Scientist: Our target is a DUF167 domain-containing protein from Ferroplasma sp.: MANYINVHVHRGKSGISPGKEWYDVYTMEPFENNRANRDIINQLSKYFNIDYRSIEIARGPTSRKKVIKIND

The starting binder is a nanobody: QVQLQESGGGLVQAGGSLRLSCAASGRTGNIKIVGWFRQAPGKEREFVAAIIWSSGSTKYVDSVKGRFTISRDNSKNTVYLEMNSLKPEDTAVYYCGAPRGIPDRLSAPDSYDYWGQGTQVTVSS

The two are predicted to dock like this:
Amino acid sequence: MANYINVHVHRGKSGISPGKEWYDVYTMEPFENNRANRDIINQLSKYFNIDYRSIEIARGPTSRKKVIKIND
Amino acid sequence: QVQLQESGGGLVQAGGSLRLSCAASGRTGNIKIVGWFRQAPGKEREFVAAIIWSSGSTKYVDSVKGRFTISRDNSKNTVYLEMNSLKPEDTAVYYCGAPRGIPDRLSAPDSYDYWGQGTQVTVSS
């Protein structure tokens, strides 16, 4: 079973802040290449206690506003 | 199946405090989020607070920030809502809810699948 969540990415000290309409994810990694995206997935994995392999970016891989698919 | 049961409601004077409990039973291992909502007569169920079970992260509606605290006790599968500085506007039936998975909208009641029966909180002036 898969579900989707909205993530808004910000530069800053690593952390996740749950909002009403999206989750705010903070990363010190560059927004370019896969570095920020890898960090975001790892943070979500720890935050929700789910396998990182079940998490993928469905929309917005180069955008601060992303849709995350979770196959958990 | 997951069953949720609220308790701790009652009548209190303005400025007073109450602690609500939400006890979870059944297949609780899949609970990742618990939220508190409230519903006054003639109004829709509105978001109050939520807690992410694994991380302990919390979110509150602005009107209760600094007055209400949501917390969890993993050993008892129980979530608490500590309500201080209560106002007549806080009068409502309080419900705890849990989604099956990770909700796309933490504050939306229709993102939650399991609900308790509710506990009445009445704040008199």

Numbering each chain sequentially, how does it sit?

Colleague: Its CDR2 loop meets a target helix: Ile52 rests against target Tyr47 and Phe48, while Ser54, Ser55 and Ser57 gather around Tyr47. In CDR3, the backbones of Ile102 and Pro103 hydrogen-bond to target strand residues Asn3 and Tyr23. Ile102 also touches target Phe48, Arg105 target Glu21, and Leu106 target Pro18. These structures and all the binding effects, however plausible, are computed rather than measured.

Scientist: Taking that as the baseline, does Pro103Ala + Leu106Ala compromise recognition of the target?

Colleague: Yes, predicted recognition suffers, and no reliable pose emerges. Shortening Leu106 probably removes cover from target Pro18, and replacing proline may loosen the loop beside target Tyr23. Either could be responsible.

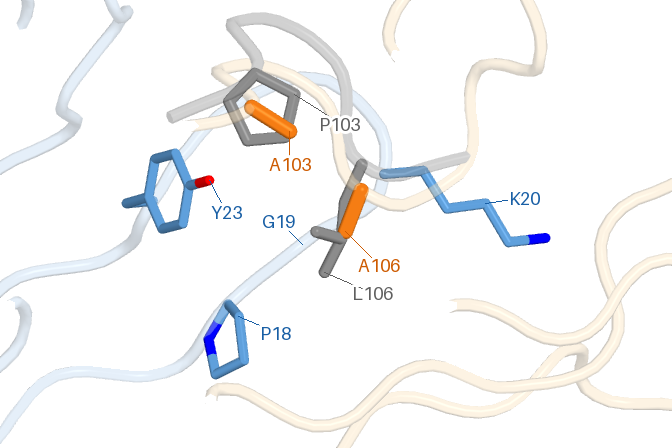
Pro103Ala + Leu106Ala overlaid on the earlier pose, with old side chains gray, new ones orange and target residues, including Pro18 and Tyr23, blue. Each close-up shows one of several predicted models, with close polar atoms joined by dashes; the description keeps to bonds found in a majority of the models.

Scientist: Is the nanobody a worse binder after Gly101Arg?

Colleague: No, it is predicted to bind far better, and this becomes the baseline. Glycine had no stable contact, whereas arginine lies against target Met1 and Asn3. Binder Asp104 also gains packing on target Ile5 and hydrogen bonds to Asn6, suggesting that more of CDR3 settles against the target.

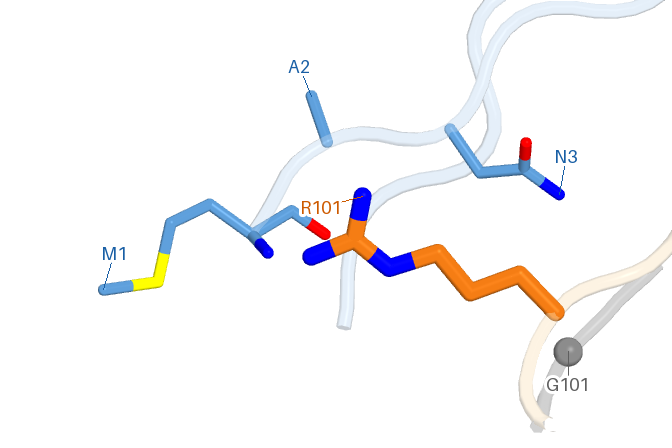
Gly101Arg beside target Met1, Ala2 and Asn3.

Scientist: I'm curious whether Ile102Asn + Leu106Asp holds the target more firmly.

Colleague: No, far less firmly in the prediction, with no dependable pose. Ile102 lay against target Tyr23 and Phe48, and Leu106 against Pro18. Polar replacements probably suit these greasy surfaces poorly.

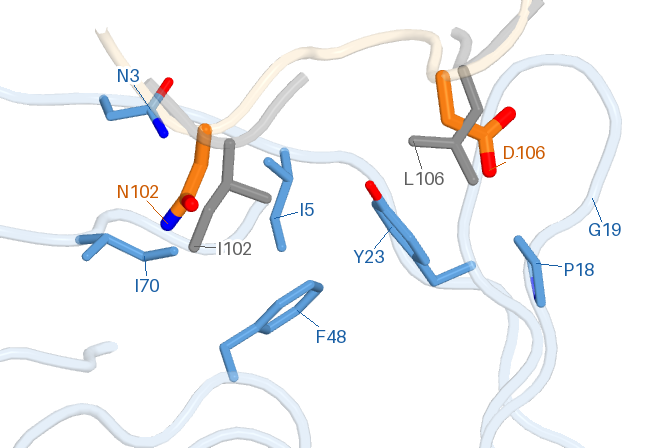
Ile102Asn + Leu106Asp overlaid on the earlier pose, near target Pro18, Tyr23 and Phe48.

Scientist: Is binding impaired by Ser55Asp?

Colleague: Yes, severely, according to the model. Aspartate still touches target Tyr47, but binder Ser57 loses its packing there and Ile52 leaves target Phe48. New contacts elsewhere don't compensate. A charge beside the aromatic ring may unsettle CDR2.

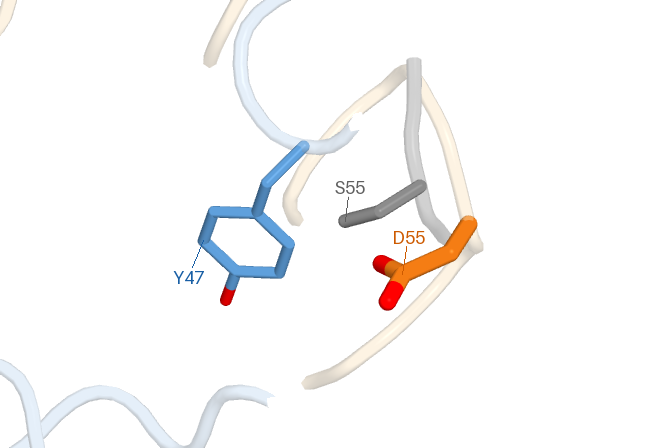
Ser55Asp beside target Tyr47.

Scientist: Should I worry that Ile33Leu + Leu106Phe might wreck binding?

Colleague: Yes, binding is predicted to worsen greatly. In CDR1, position 33 loses its faint touch on target Tyr23 and Phe48. Phe106 keeps target Pro18 and reaches Tyr23, but binder Ile102 loses Tyr23 and Asp104 loses target Glu21. The ring may displace its neighbours, though the two effects can't be separated.

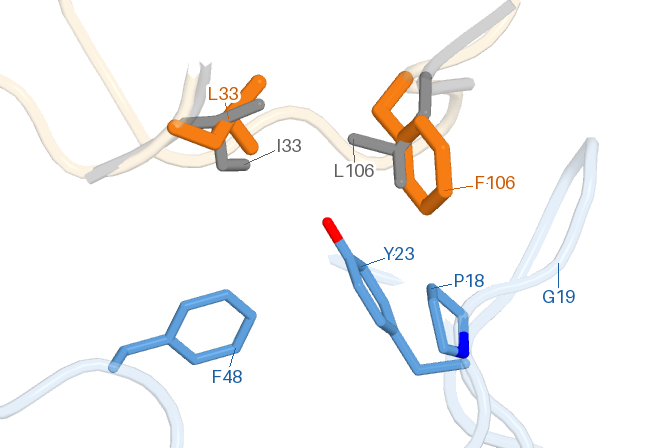
Ile33Leu + Leu106Phe near target Pro18, Tyr23 and Phe48.

Scientist: Tell me whether Thr58Ala raises binding.

Colleague: It doesn't; predicted binding is about level, so the baseline stays. This CDR2 threonine only grazed target Pro18, and alanine makes no lasting contact, so there seems little to lose.

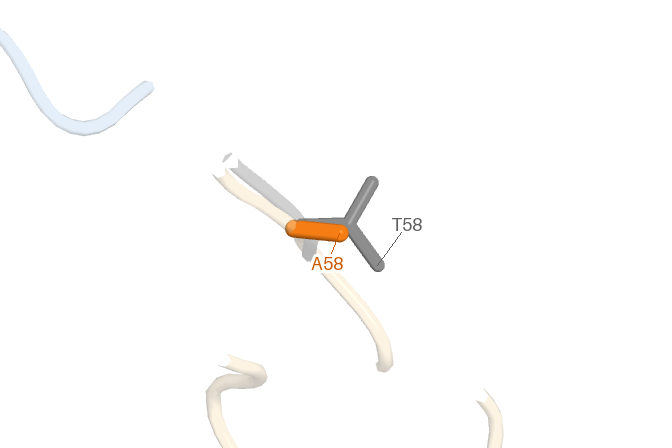
Thr58Ala, with no target residue close enough to draw.

Scientist: Does Ser55Trp + Lys59Met compromise recognition?

Colleague: Yes, the modelled recognition is weaker. Tryptophan spans target Lys46 and Tyr47, while position 59 in CDR2 trades target Pro18 for Lys20. Binder Ile102 shifts from target Tyr23 to Ile70, and Asp104 loses Glu21. The added bulk may shift the fit rather than tighten it.

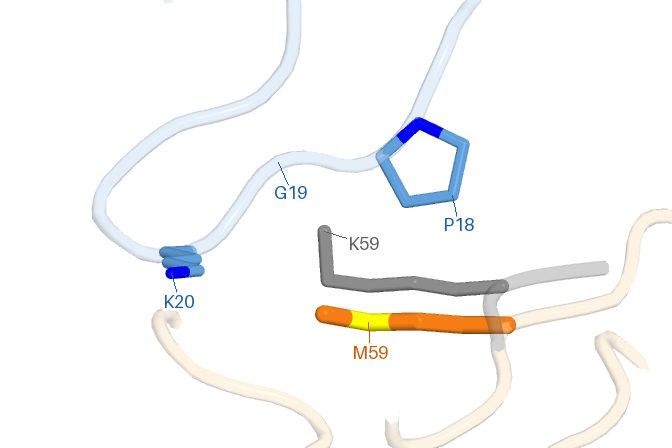
Lys59Met near target Pro18, Gly19 and Lys20.

Scientist: Is it a worse binder after Ser54Ala + Asp110Glu?

Colleague: No, it is expected to bind better, and both substitutions join the baseline. Position 54 gives up a hydrogen bond to the backbone of target Tyr47, but its methyl group nestles against Phe48 while retaining Asn49. Position 110 in CDR3 has no steady contact either way. This candidate can't tell us which change helps.

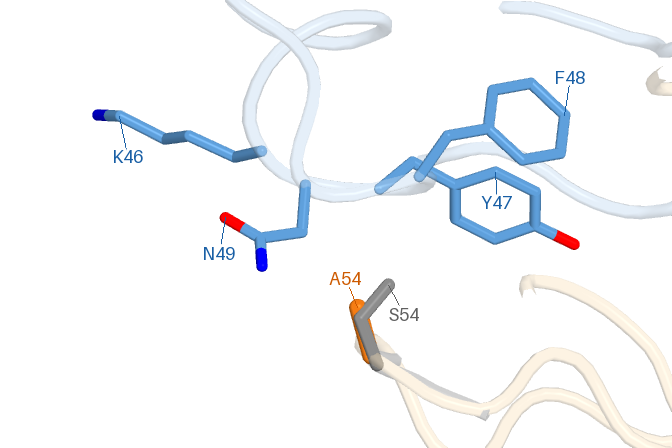
Ser54Ala beside target Tyr47, Phe48 and Asn49.

Scientist: I'd like to know whether Ile52Arg gives a firmer hold.

Colleague: No, the computed hold is far weaker, and the pose becomes uncertain. Isoleucine fitted against target Tyr47 and Phe48, where a long, charged side chain is probably hard to accommodate.

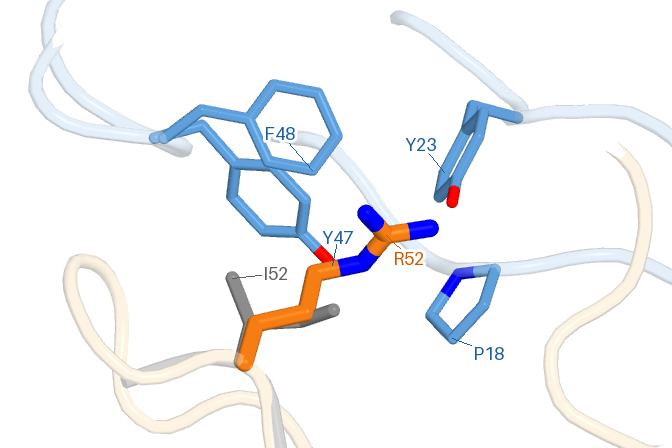
Ile52Arg overlaid on the earlier pose, near target Tyr47 and Phe48.

Scientist: Is binding impaired by Arg101Gln?

Colleague: Yes, predicted binding falls sharply, leaving no trustworthy pose. In this baseline, arginine lies along target Asn3 and hydrogen-bonds to the backbone of Ala2. Glutamine may lack the reach to do both.

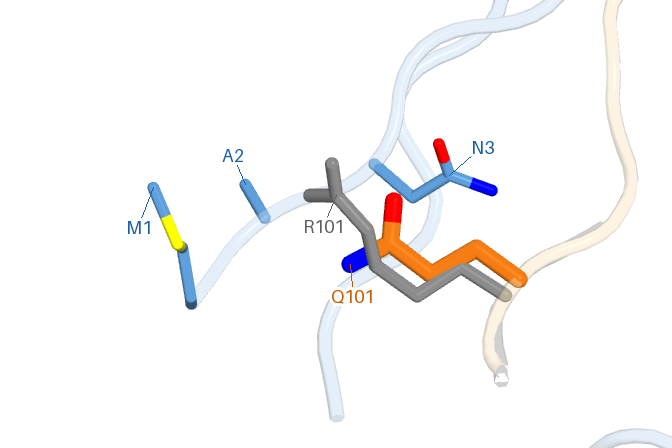
Arg101Gln overlaid on the earlier pose, near target Met1, Ala2 and Asn3.

Scientist: I'm worried about Ser55Thr. Should I be?

Colleague: Yes, binding is predicted to worsen. Both residues touch target Tyr47, so the contacts don't explain it. Together with the aspartate result, it hints at little room beyond serine.

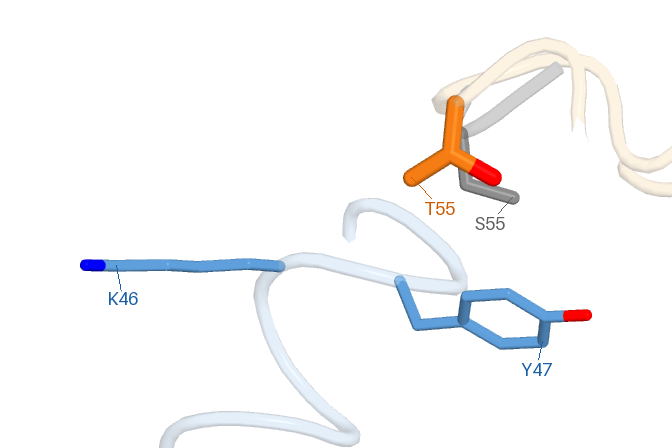
Ser55Thr beside target Lys46 and Tyr47.

Scientist: Say whether Ser55Leu + Lys59Arg raises binding.

Colleague: It doesn't; it greatly lowers predicted binding, and no convincing pose remains. Leucine may crowd target Tyr47. Arginine keeps the charge, but might not reproduce lysine's packing on target Pro18 and hydrogen bond to the Gly19 backbone.

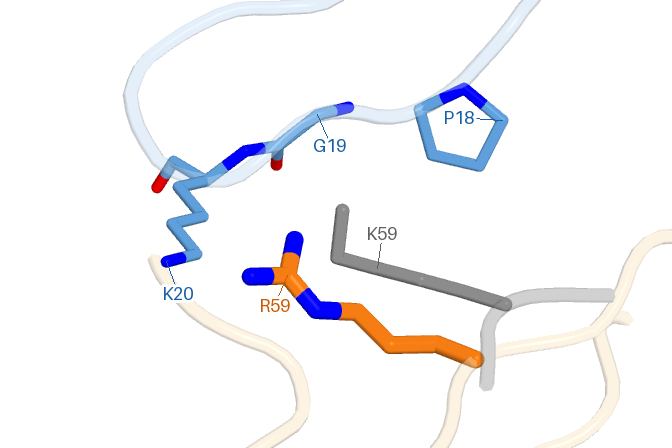
Lys59Arg near target Pro18, Gly19 and Lys20.

Scientist: Does Asp104Arg + Leu106Trp compromise recognition?

Colleague: Yes, badly, by the prediction. Asp104 hydrogen-bonded to target Asn6 and touched Ile5 and Glu21; arginine touches Tyr4 instead. Trp106 keeps target Pro18 and adds a hydrogen bond to Tyr23, and binder Arg105 forms a salt bridge with target Glu21. These gains may not repay losing the Asn6 anchor.

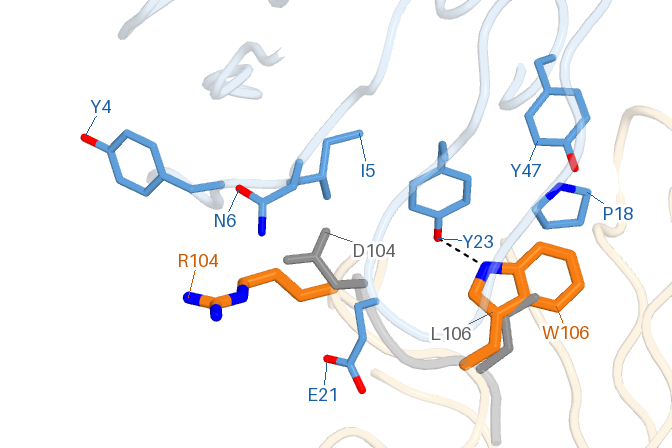
Asp104Arg + Leu106Trp near target Tyr4, Asn6, Pro18 and Tyr23.

Scientist: Is it a worse binder after Lys59Tyr + Ile102Trp?

Colleague: Yes, far worse in the model, without a credible pose. Tyrosine removes the amine that probably bonded to target Gly19, and tryptophan may overfill the space by target Phe48 and Ile50.

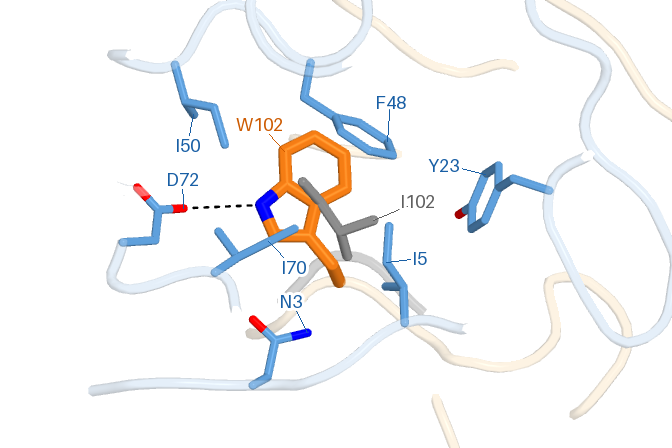
Ile102Trp near target Asn3, Phe48, Ile50 and Ile70.

Scientist: I wonder whether Arg101Glu binds the target more firmly.

Colleague: No, less firmly, as computed. Glutamate keeps target Asn3 but loses the hydrogen bond to the Ala2 backbone. Neutral glutamine fared worse still, so charge alone can't explain this position; arginine's length and hydrogen-bond donors may matter.

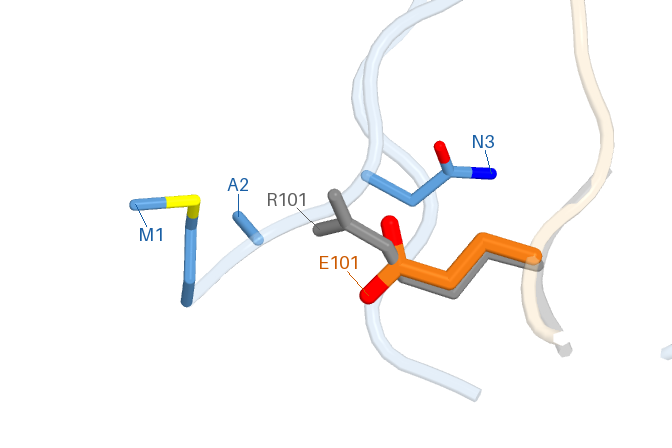
Arg101Glu beside target Met1, Ala2 and Asn3.

Scientist: Is binding impaired by Pro103Ile?

Colleague: Not at all; predicted binding is enhanced, making this the baseline. The backbone bond to target Tyr23 persists. Binder Ile102 gains target Ile5, Lys59 bonds to the backbone of target Lys20, and Asp104 trades packing on Asn6 for Tyr23. Isoleucine favors extended backbones and may seat the loop better.

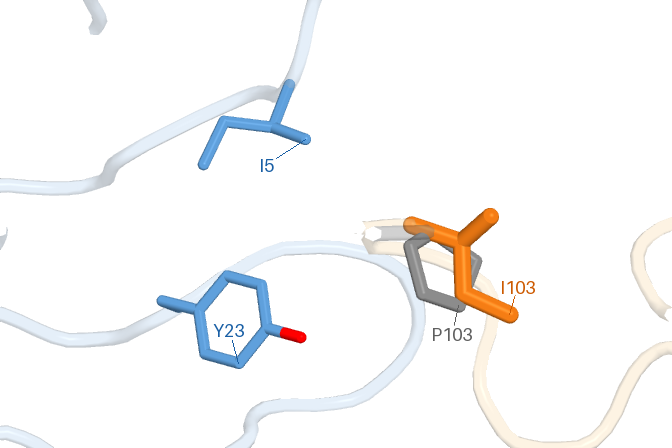
Pro103Ile near target Ile5 and Tyr23.

Scientist: Should I fear for binding with Ile102Trp alone?

Colleague: Yes, it is predicted to worsen. Tryptophan keeps target Phe48, Ile50 and Ile70 and hydrogen-bonds to Asp72, but loses Ile5 and the backbone bond to Asn3. Binder Lys32 and Lys59 also lose their bonds to the backbones of target Asn49 and Lys20. The ring probably pushes the partners out of register.

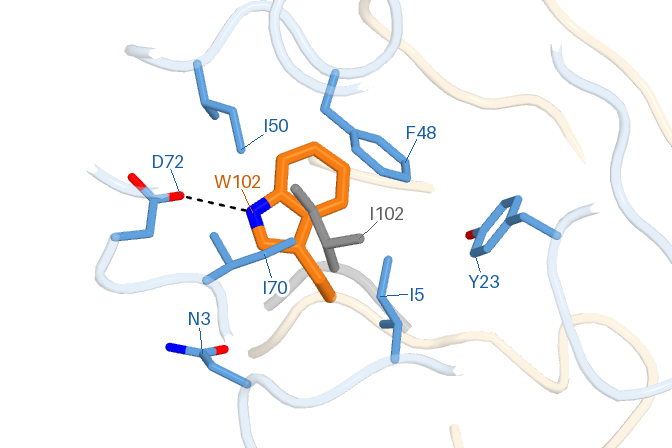
Ile102Trp among target Asn3, Ile5, Phe48, Ile50, Ile70 and Asp72.

Scientist: Tell me whether Ser57Arg + Arg105Lys raises binding.

Colleague: It doesn't; predicted binding drops steeply, with no settled pose. Ser57 both touched and hydrogen-bonded to target Tyr47, where arginine may be too large. Lysine keeps the positive charge near target Glu21 and looks milder, but neither change is isolated.

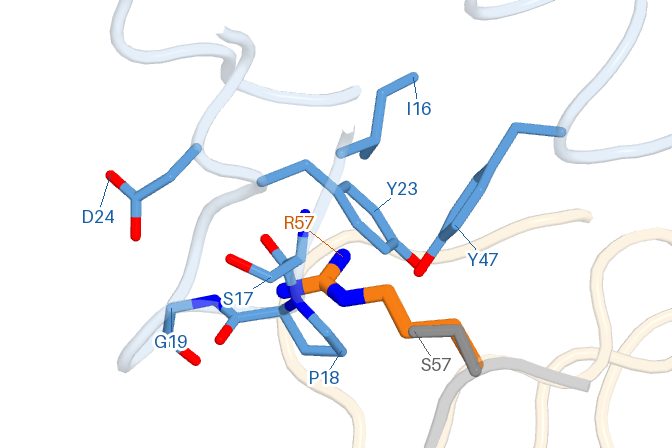
Ser57Arg overlaid on the earlier pose, near target Pro18, Tyr23 and Tyr47.

Scientist: Does Ala54Ser compromise recognition?

Colleague: No, predicted recognition is essentially unaffected, and the baseline keeps alanine. Serine exchanges packing on target Phe48 and Asn49 for the hydrogen bond to the Tyr47 backbone, while binder Lys32 bonds to the backbone of target Phe48. The trade looks even, so alanine can't simply be credited with the earlier gain alongside Asp110Glu.

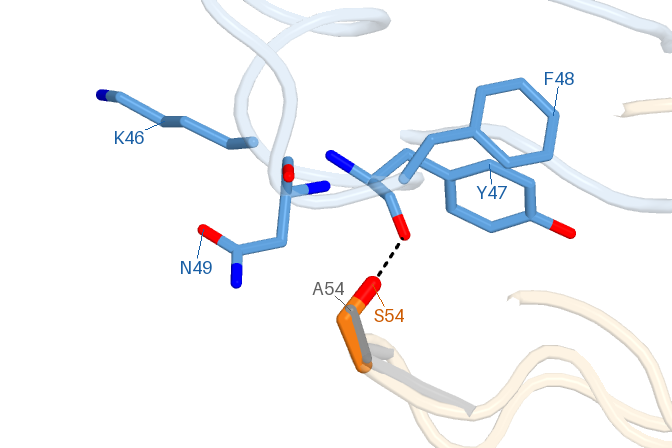
Ala54Ser beside target Tyr47, Phe48 and Asn49.

Scientist: Which design comes out best overall?

Colleague: The one carrying Ser54Ala + Gly101Arg + Pro103Ile + Asp110Glu, which has a confidently modelled interface and is predicted to bind far better than the start: QVQLQESGGGLVQAGGSLRLSCAASGRTGNIKIVGWFRQAPGKEREFVAAIIWASGSTKYVDSVKGRFTISRDNSKNTVYLEMNSLKPEDTAVYYCGAPRRIIDRLSAPESYDYWGQGTQVTVSS

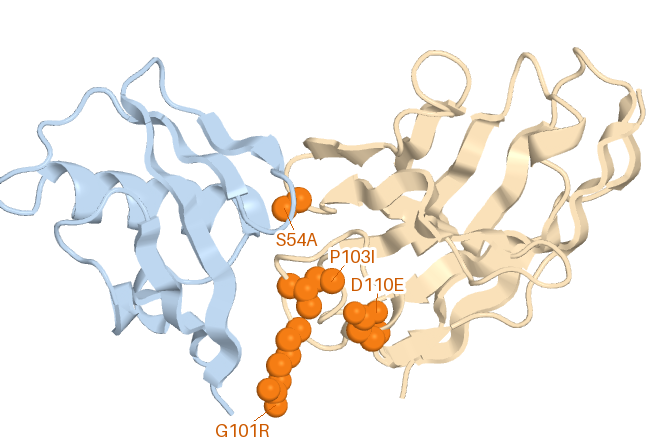
The final complex, with the target pale blue, the binder pale orange and side chains that differ from the start as orange spheres.

Scientist: So what does this target want from a binder?

Colleague: In CDR3, the predictions favor arginine at 101 against target Met1 and Asn3, and isoleucine at 102 in the hydrophobic patch of target Ile5, Phe48, Ile50 and Ile70. They favor isoleucine at 103, with its backbone bonded to target Tyr23. Asp104 bonding to target Asn6 and Leu106 covering Pro18 look worth keeping, though they change only in paired substitutions.

In CDR2, they favor hydrophobic Ile52 against target Tyr47 and Phe48, serine at 55, and either alanine or serine at 54. Ser57 on target Tyr47 and Lys59 along target Pro18 to Lys20 also seem useful, again on paired evidence. Position 58 tolerates alanine.

They argue against charge at 52, larger residues at 55, glutamine or glutamate at 101, tryptophan at 102, and any extra contact that costs the existing fit.